Side-chain substitutions in a nanobody against a lysozyme inhibitor

The target is the membrane-bound lysozyme inhibitor of c-type lysozyme from Roseobacteraceae.

Target sequence: MNTLAFKSTLLAAALTCGASVAAAGTLRCLAQEQCRGDAEAMCAPSSLEIEVRKQNGYNRLWIDKQGPYSADYSLEGSDKRWRVEAFGGQHRLDLKADGQFVYLGNRGKRYSGQCEGQV

Starting nanobody, numbered sequentially along the chain: EVQLLESGGGLVQPGGSLRLSCAASGRTSSIYAMGWFRQAPGKGREFVATIYRIFGTTYYGDSVKGRFTISRDNSKNTAYLQMNSLRAEDTAVYYCAANTRFGLDSTDEEDYDYWGQGTQVTVSS

The two are predicted to dock like this:
């Protein structure tokens, strides 16, 4: 009878958690809208999908099932940001704390919608 | 401001099947995931299954993998738990739960804001 030894199984639990975490950790986002232009943007419905995974410590994105693209991650206050290294560095995924996202793509095109999951 | 109503519980023999339903009403557009937890007499709540709203991604507790299937009909704001190959140890009150806060662990009961009243499932030979 040793509850402290079972609390000390944090190492064993960490090994178990490590295995479980390695199998999980996918963020998936679905755009509802895409907009072009500046202040008076013209918007239309969208179905663009974005998937984010962290693989061996590296951030990978799939944009509309194309990829993976390597990305640099940063935290902007409570918002999460992935800057895609390809495309001249002009593409970026911004994720708000409430799960809403904006993806900046080619020629100033912006996609917005909602994410689910975690990474 | 989200209400959850479970149905489908009952008495079934070992090896049998039941299908639970959980209808959500109110501000259902705020729901990120719906899930099921269960509580056997004298025990804490145990995670059973969860399903995310947009892509339908599912997670299962180890004790029910391969026997239970969670699904969702978003047009009816309803989640379903199909329970097959039921065993005596599945006897519990089953609770539907909804998570309206993004980015939290969908298997942790602390991350679910809204709960149904529970429905009894009894597996008895």
């Amino acid at each position: 009878m040793n509850t402290l030894a079972f609390k000390s199984t944090l190492l064993a639990a960490a090994l178990t958690c490590g295995a479980s975490v390695a199998a999980a950790g996918t963020l998936r986002c679905l755009a509802q809208e895409q907009c072009r232009g500046d202040a008076e943007a013209m918007c239309a419905p969208s179905s663009l999908e974005i998937e984010v995974r962290k693989q061996n410590g590296y951030n990978r994105l799939w944009i509309d099932k194309q990829g993976p693209y390597s990305a640099d991650y940063s935290l902007e206050g409570s918002d999460k940001r992935w800057r895609v290294e390809a495309f001249g560095g002009q593409h970026r995924l911004d994720l708000k704390a409430d799960g809403q996202f904006v993806y900046l793509g080619n020629r100033g095109k912006r996609y917005s919608g909602q994410c689910e999951g975690q990474v | 401001e989200v209400q959850l109503l479970e149905s489908g519980g009952g008495l079934v023999q070992p090896g049998g099947s039941l299908r639970l339903s959980c209808a959500a009403s109110g501000r259902t557009s705020s729901i990120y995931a719906m899930g099921w937890f269960r509580q056997a007499p004298g025990k804490g709540r145990e995670f059973v299954a969860t399903i995310y709203r947009i892509f339908g991604t599912t997670y299962y507790g180890d004790s029910v993998k391969g026997r239970f299937t969670i699904s969702r009909d978003n047009s009816k704001n309803t989640a379903y738990l199909q329970m097959n190959s039921l065993r005596a140890e599945d006897t519990a009150v089953y609770y539907c739960a909804a998570n309206t806060r993004f980015g939290l662990d969908s298997t942790d009961e602390e991350d679910y804001d809204y709960w149904g009243q529970g429905t009894q499932v009894t597996v008895s030979s």

All structures and outcomes here are computed predictions, and real binding may differ.

The first candidate has asparagine in place of the binder's Tyr32 in CDR1 and methionine in place of Tyr59 in CDR2. Tyr32 lies against target Gln114, hydrogen bonding to it and to the backbone of Asp98, while Tyr59 makes no lasting contact. Swapping in the pair is predicted to give a stronger binder, which becomes the baseline. Asn32 only grazes target Glu116, Met59 has no consistent partner, and the binder shifts position. The new placement may outweigh the lost hydrogen bonds, but neither substitution can be credited alone.

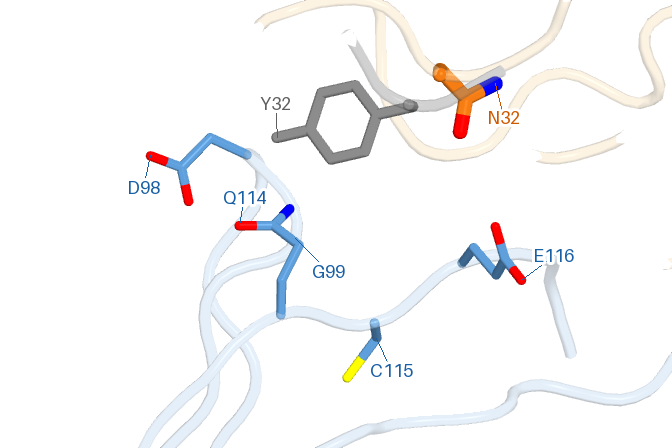
Asparagine in place of Tyr32 near target Asp98, Gln114 and Glu116, with the old side chain gray, the new one orange and target residues blue. Throughout, dashed lines are the polar contacts of just the one model drawn; the text goes by what most predictions agree on, which may be fewer bonds.

The next candidate puts tyrosine in place of Phe55 in CDR2, and arginine, proline and glycine in place of Gly103, Leu104 and Asp108 in CDR3. Phe55 rests on target Arg28, Cys29, Leu30, Glu49 and Glu116. Gly103 brushes target Gly117 and Gln118, Leu104 brushes Gln118, and Asp108 has no partner. The prediction is a far worse binder, with no reliable placement on the target. A buried hydroxyl or a reshaped CDR3 could be responsible.

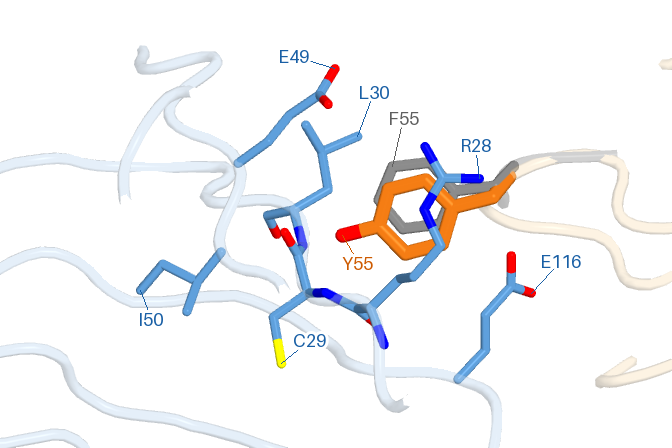
Tyrosine in place of Phe55, overlaid on the baseline pose, with target Arg28, Leu30, Glu49 and Glu116.

Another candidate has lysine in place of Tyr52, a CDR2 residue lying against target Glu116, and valine in place of Leu104, which skims target Gln118. The prediction is that it binds less tightly, so the baseline stands. Lys52 still meets Glu116, while Val104 loses touch with the target. Despite the opposite charges, a flexible lysine may cover the glutamate less well than a flat ring does.

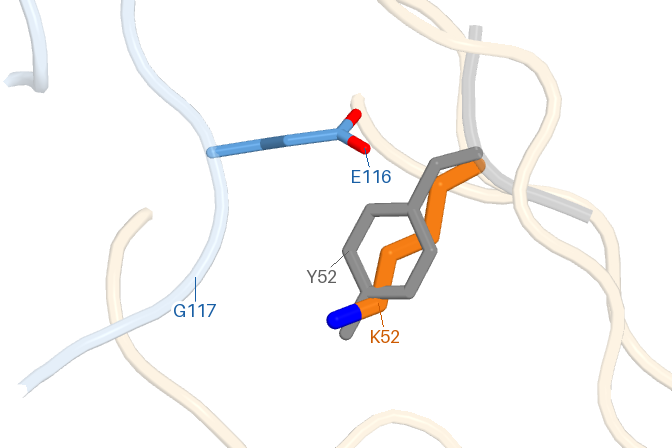
Lysine in place of Tyr52, with target Glu116 and Gly117.

Next comes arginine in place of Gly56, a CDR2 residue in faint contact with target Glu116. With this substitution, the modelled association improves, and the candidate becomes the baseline. Arg56 is itself only marginally in contact, but the binder's Tyr52 now reaches target Gly117, while Phe55 no longer packs against Glu116. A small resettling of the loop, or longer-range attraction to the glutamate, may explain the gain.

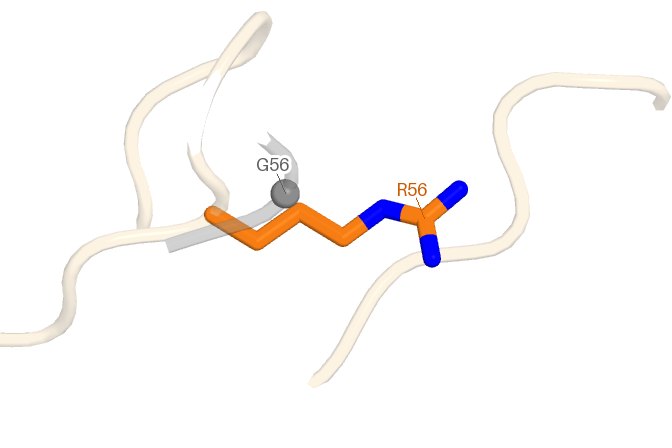
Arginine in place of Gly56, with no target residue near enough to draw.

The following candidate restores tyrosine in place of Met59, which now rests on Ala23 in a target helix, and has valine in place of Leu104, beside target Gln118. This form is expected to grip less tightly and is set aside. Tyr59 meets target Ala22 instead, Val104 just reaches Gln118, and the binder moves. Flexible methionine may fit this alanine-rich surface better than a rigid ring, although the valine could contribute.

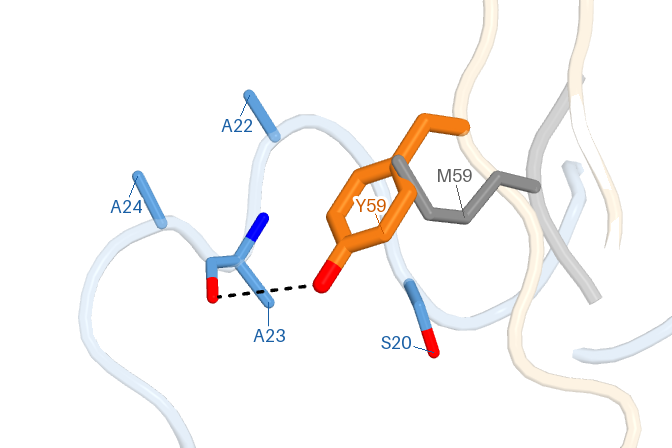
Tyrosine in place of Met59, with target Ser20, Ala22, Ala23 and Ala24.

Now consider tyrosine in place of Phe102, a CDR3 residue nestled among target Leu27, Leu95, Asp98, Gly99, Cys115 and Glu116. Once it is introduced, the predicted interaction weakens sharply, and no dependable complex emerges. The only difference is one hydroxyl group. The site is probably snug and largely nonpolar, offering that group neither room nor a hydrogen bond to repay the loss of water.

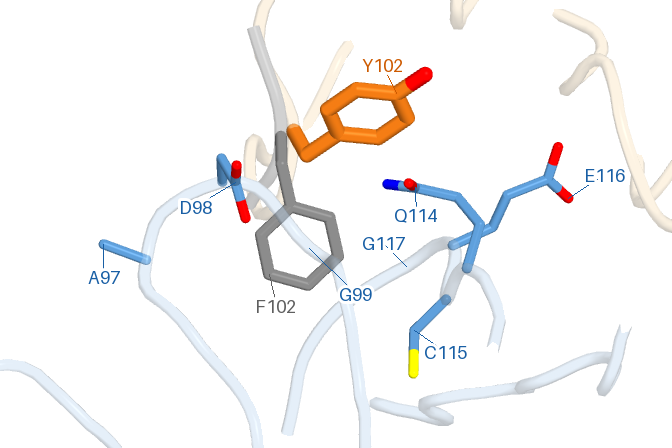
Tyrosine in place of Phe102, overlaid on the baseline pose, with target Asp98, Gly99, Cys115 and Glu116.

A further candidate returns tyrosine in place of Asn32, which grazes target Glu116, and puts histidine in place of Asp105, which grazes target Gln118. Swapping these in is predicted to leave a weaker binder, and neither is kept. Yet Tyr32 regains its hydrogen bonds to target Gln114 and the Asp98 backbone, and His105 settles against Gln118. The contacts do not explain this result: additional hydrogen bonds need not make a better design.

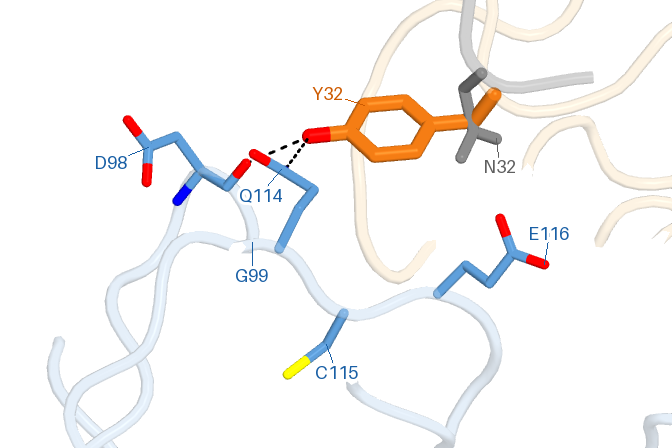
Tyrosine in place of Asn32, with target Asp98, Gln114 and Glu116.

The next candidate alters CDR3, with leucine in place of Asn99, valine in place of both Thr100 and Leu104, and proline in place of Ser106. Of the old residues, only Leu104 reaches the target, lightly, at Gln118. The prediction is a better binder, and the whole set enters the baseline. The binder shifts, Val104 and Pro106 brush Gln118, and Leu99 and Val100 make no stable contact. Nonpolar side chains and a proline may steady the loop that presents Phe102. Val104 also appeared in two candidates predicted to be weaker, so it earns no separate credit.

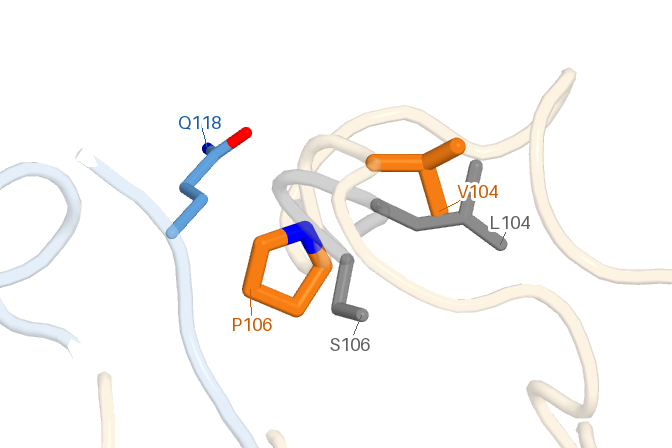
Valine in place of Leu104 and proline in place of Ser106, with target Gln118.

Another combination has tyrosine in place of Arg53, arginine in place of Ile54, leucine in place of Thr57 and valine in place of Pro106. Ile54, in CDR2, lies against target Leu30, Gln114 and Glu116, with a backbone hydrogen bond to Glu116. The other three skim target Glu116, Arg28 and Gln118, respectively. The prediction is that this candidate binds far less tightly, and it finds no convincing position. A long, charged side chain against target Leu30 is one plausible cause.

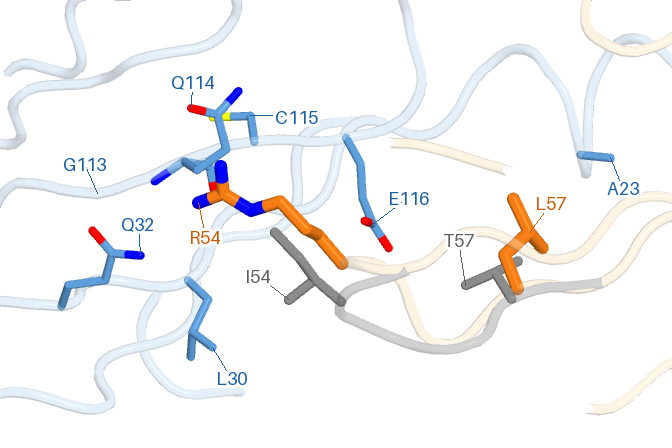
Arginine in place of Ile54 and leucine in place of Thr57, overlaid on the baseline pose, with target Ala23, Leu30, Gln114 and Glu116.

Phenylalanine in place of Ile54 comes next, with glycine in place of both Thr57 and Met59, and arginine in place of Val104. The old residues meet the target around Leu30, Arg28, Ala23 and Gln118, respectively. With these substitutions, the modelled association deteriorates greatly, leaving the binder's placement uncertain. The ring may be too bulky for the isoleucine's space, and the glycines may loosen CDR2 while giving up the contact with target Ala23.

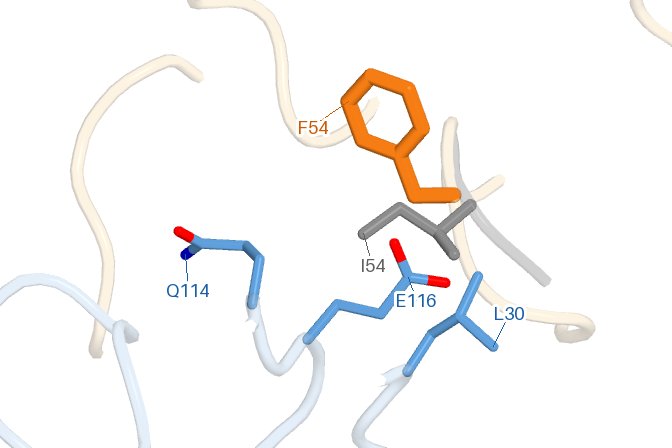
Phenylalanine in place of Ile54, overlaid on the baseline pose, with target Leu30, Gln114 and Glu116.

The following candidate has tyrosine in place of Arg53 and threonine in place of Pro106, residues that lightly touch target Glu116 and Gln118, respectively. This form is predicted to grip far less tightly and is dropped. Tyr53 still skims Glu116, Thr106 loses contact, and the binder is repositioned. Such small contact changes hardly explain the size of the loss, which may reflect a missing charge near the glutamate or a less rigid CDR3.

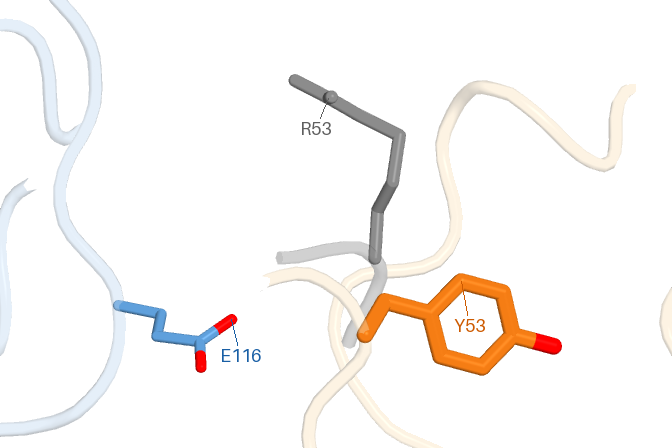
Tyrosine in place of Arg53, with target Glu116.

Next, valine stands in place of Tyr52, which covers target Glu116 and Gly117, and arginine in place of Gly103, which brushes target Gly117 and Gln118. Once they are introduced, the computed interaction weakens severely, with no trustworthy arrangement of the two chains. Valine is probably too short to replace the ring, and arginine may crowd the turn beside the binder's Phe102.

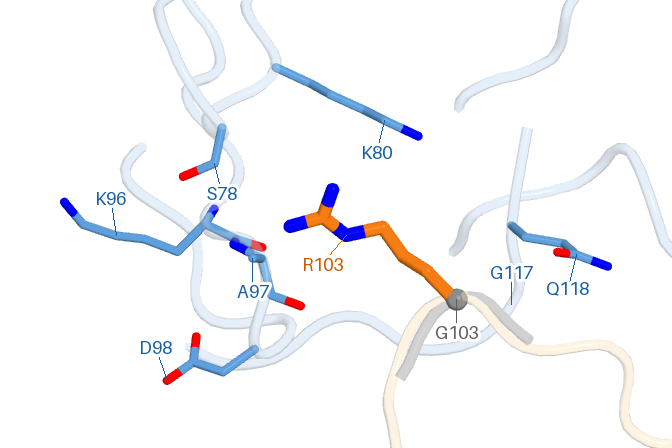
Arginine in place of Gly103, overlaid on the baseline pose, with target Lys96, Asp98, Gly117 and Gln118.

Another candidate has arginine in place of Phe55, tyrosine in place of Phe102, threonine in place of Gly103 and alanine in place of Val104. The phenylalanines cover the patches around target Leu30 and Leu95, respectively, and the other two lie near target Gln118. Swapping these in is expected to leave a much weaker binder, and no clear binding mode is found. Tyr102 was enough to do this in an earlier baseline, so little can be inferred about its companions.

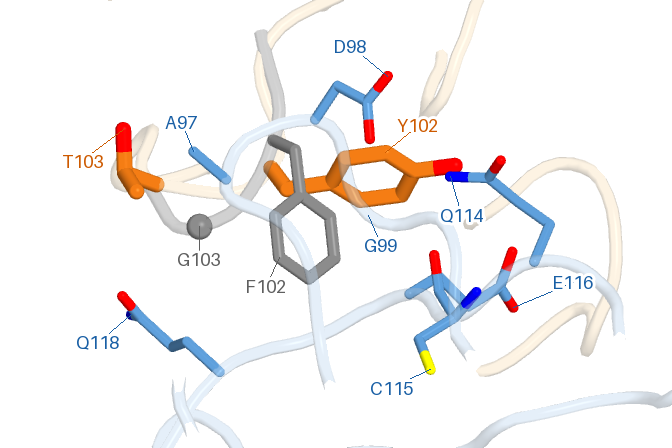
Tyrosine in place of Phe102 and threonine in place of Gly103, overlaid on the baseline pose, with target Asp98, Cys115, Glu116 and Gln118.

The next set is proline in place of Ile54, serine in place of Thr57, valine in place of Phe102 and arginine in place of Asp105. Ile54 and Phe102 both press on target Glu116 and nearby leucines, while Thr57 and Asp105 graze target Arg28 and Gln118. The prediction is a far worse binder that cannot be placed reliably. Valine likely underfills the phenylalanine's site, and proline may distort the backbone that hydrogen bonds to Glu116.

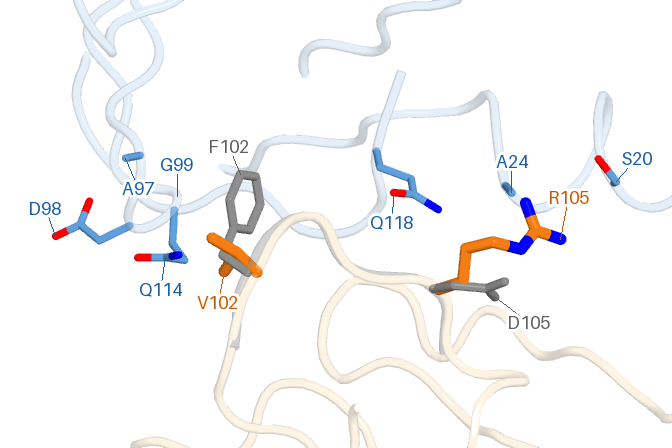
Valine in place of Phe102 and arginine in place of Asp105, overlaid on the baseline pose, with target Asp98, Gly99, Gln114 and Gln118.

A further candidate has alanine in place of Ile54 and tryptophan in place of Phe55. Both old residues lie on target Leu30 and hydrogen bond through their backbones to target Glu116. The prediction is that the pair binds much less tightly, with no well-defined complex. Both replacements are hydrophobic, which suggests that shape matters: alanine may leave a gap, and tryptophan may overfill the neighboring space.

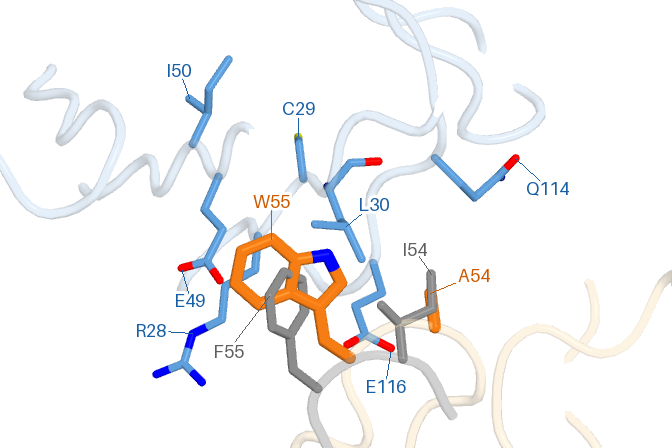
Tryptophan in place of Phe55 and alanine in place of Ile54, with target Arg28, Leu30, Glu49 and Glu116.

Now asparagine is put in place of Asp111, a CDR3 residue with no regular target contact. With this substitution, the predicted association holds about level, and the baseline is retained. Asn111 also stays clear of the target, so the charge here probably matters little.

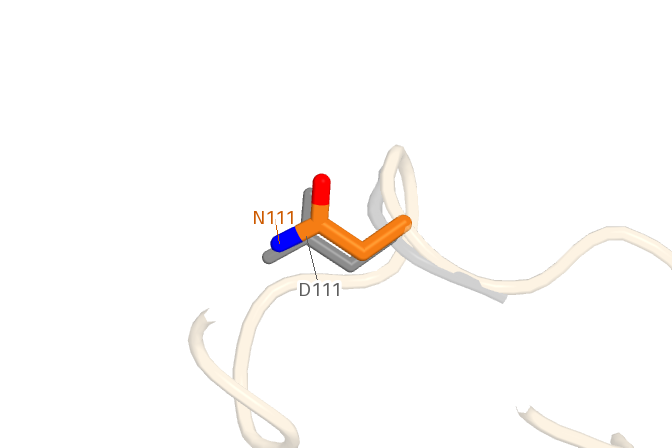
Asparagine in place of Asp111, with no target residue close enough to draw.

The best design carries Asn32, Arg56, Met59, Leu99, Val100, Val104 and Pro106. It is predicted to bind far better than the starting nanobody, although the modelled interface is only moderately certain.

Final sequence: EVQLLESGGGLVQPGGSLRLSCAASGRTSSINAMGWFRQAPGKGREFVATIYRIFRTTMYGDSVKGRFTISRDNSKNTAYLQMNSLRAEDTAVYYCAALVRFGVDPTDEEDYDYWGQGTQVTVSS

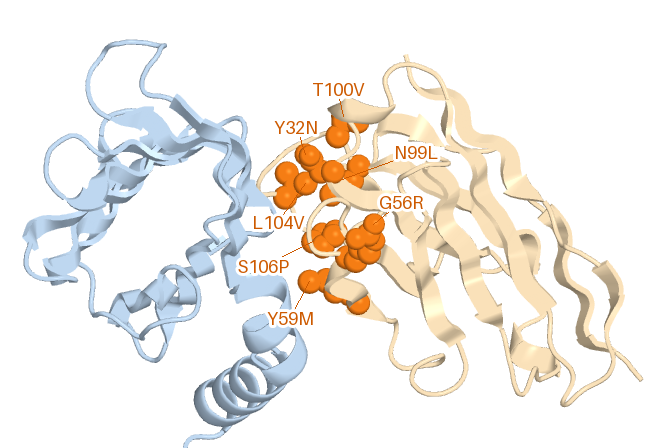
The final complex, with the target pale blue, the binder pale orange and side chains that differ from the start as orange spheres.

Against this target, the predictions favor a few closely fitted hydrophobic side chains. The clearest case is phenylalanine at binder position 102, against target Leu27, Leu95 and Cys115, where even an added hydroxyl is disfavored. In CDR2, they favor isoleucine at 54 and phenylalanine at 55 over target Leu30, with both backbones hydrogen bonded to target Glu116. Tyrosine at 52 covers target Glu116 and Gly117, and methionine at 59 rests on target Ala23.

Around this core, the predictions favor arginine at binder position 56 and, as a group, the nonpolar CDR3 substitutions that include Pro106. They argue against rebuilding the hydrogen bonds of Tyr32, changing the size or polarity of residues 52, 54 and 55, or replacing Arg53 or Gly103, although each of these was tested only alongside other substitutions.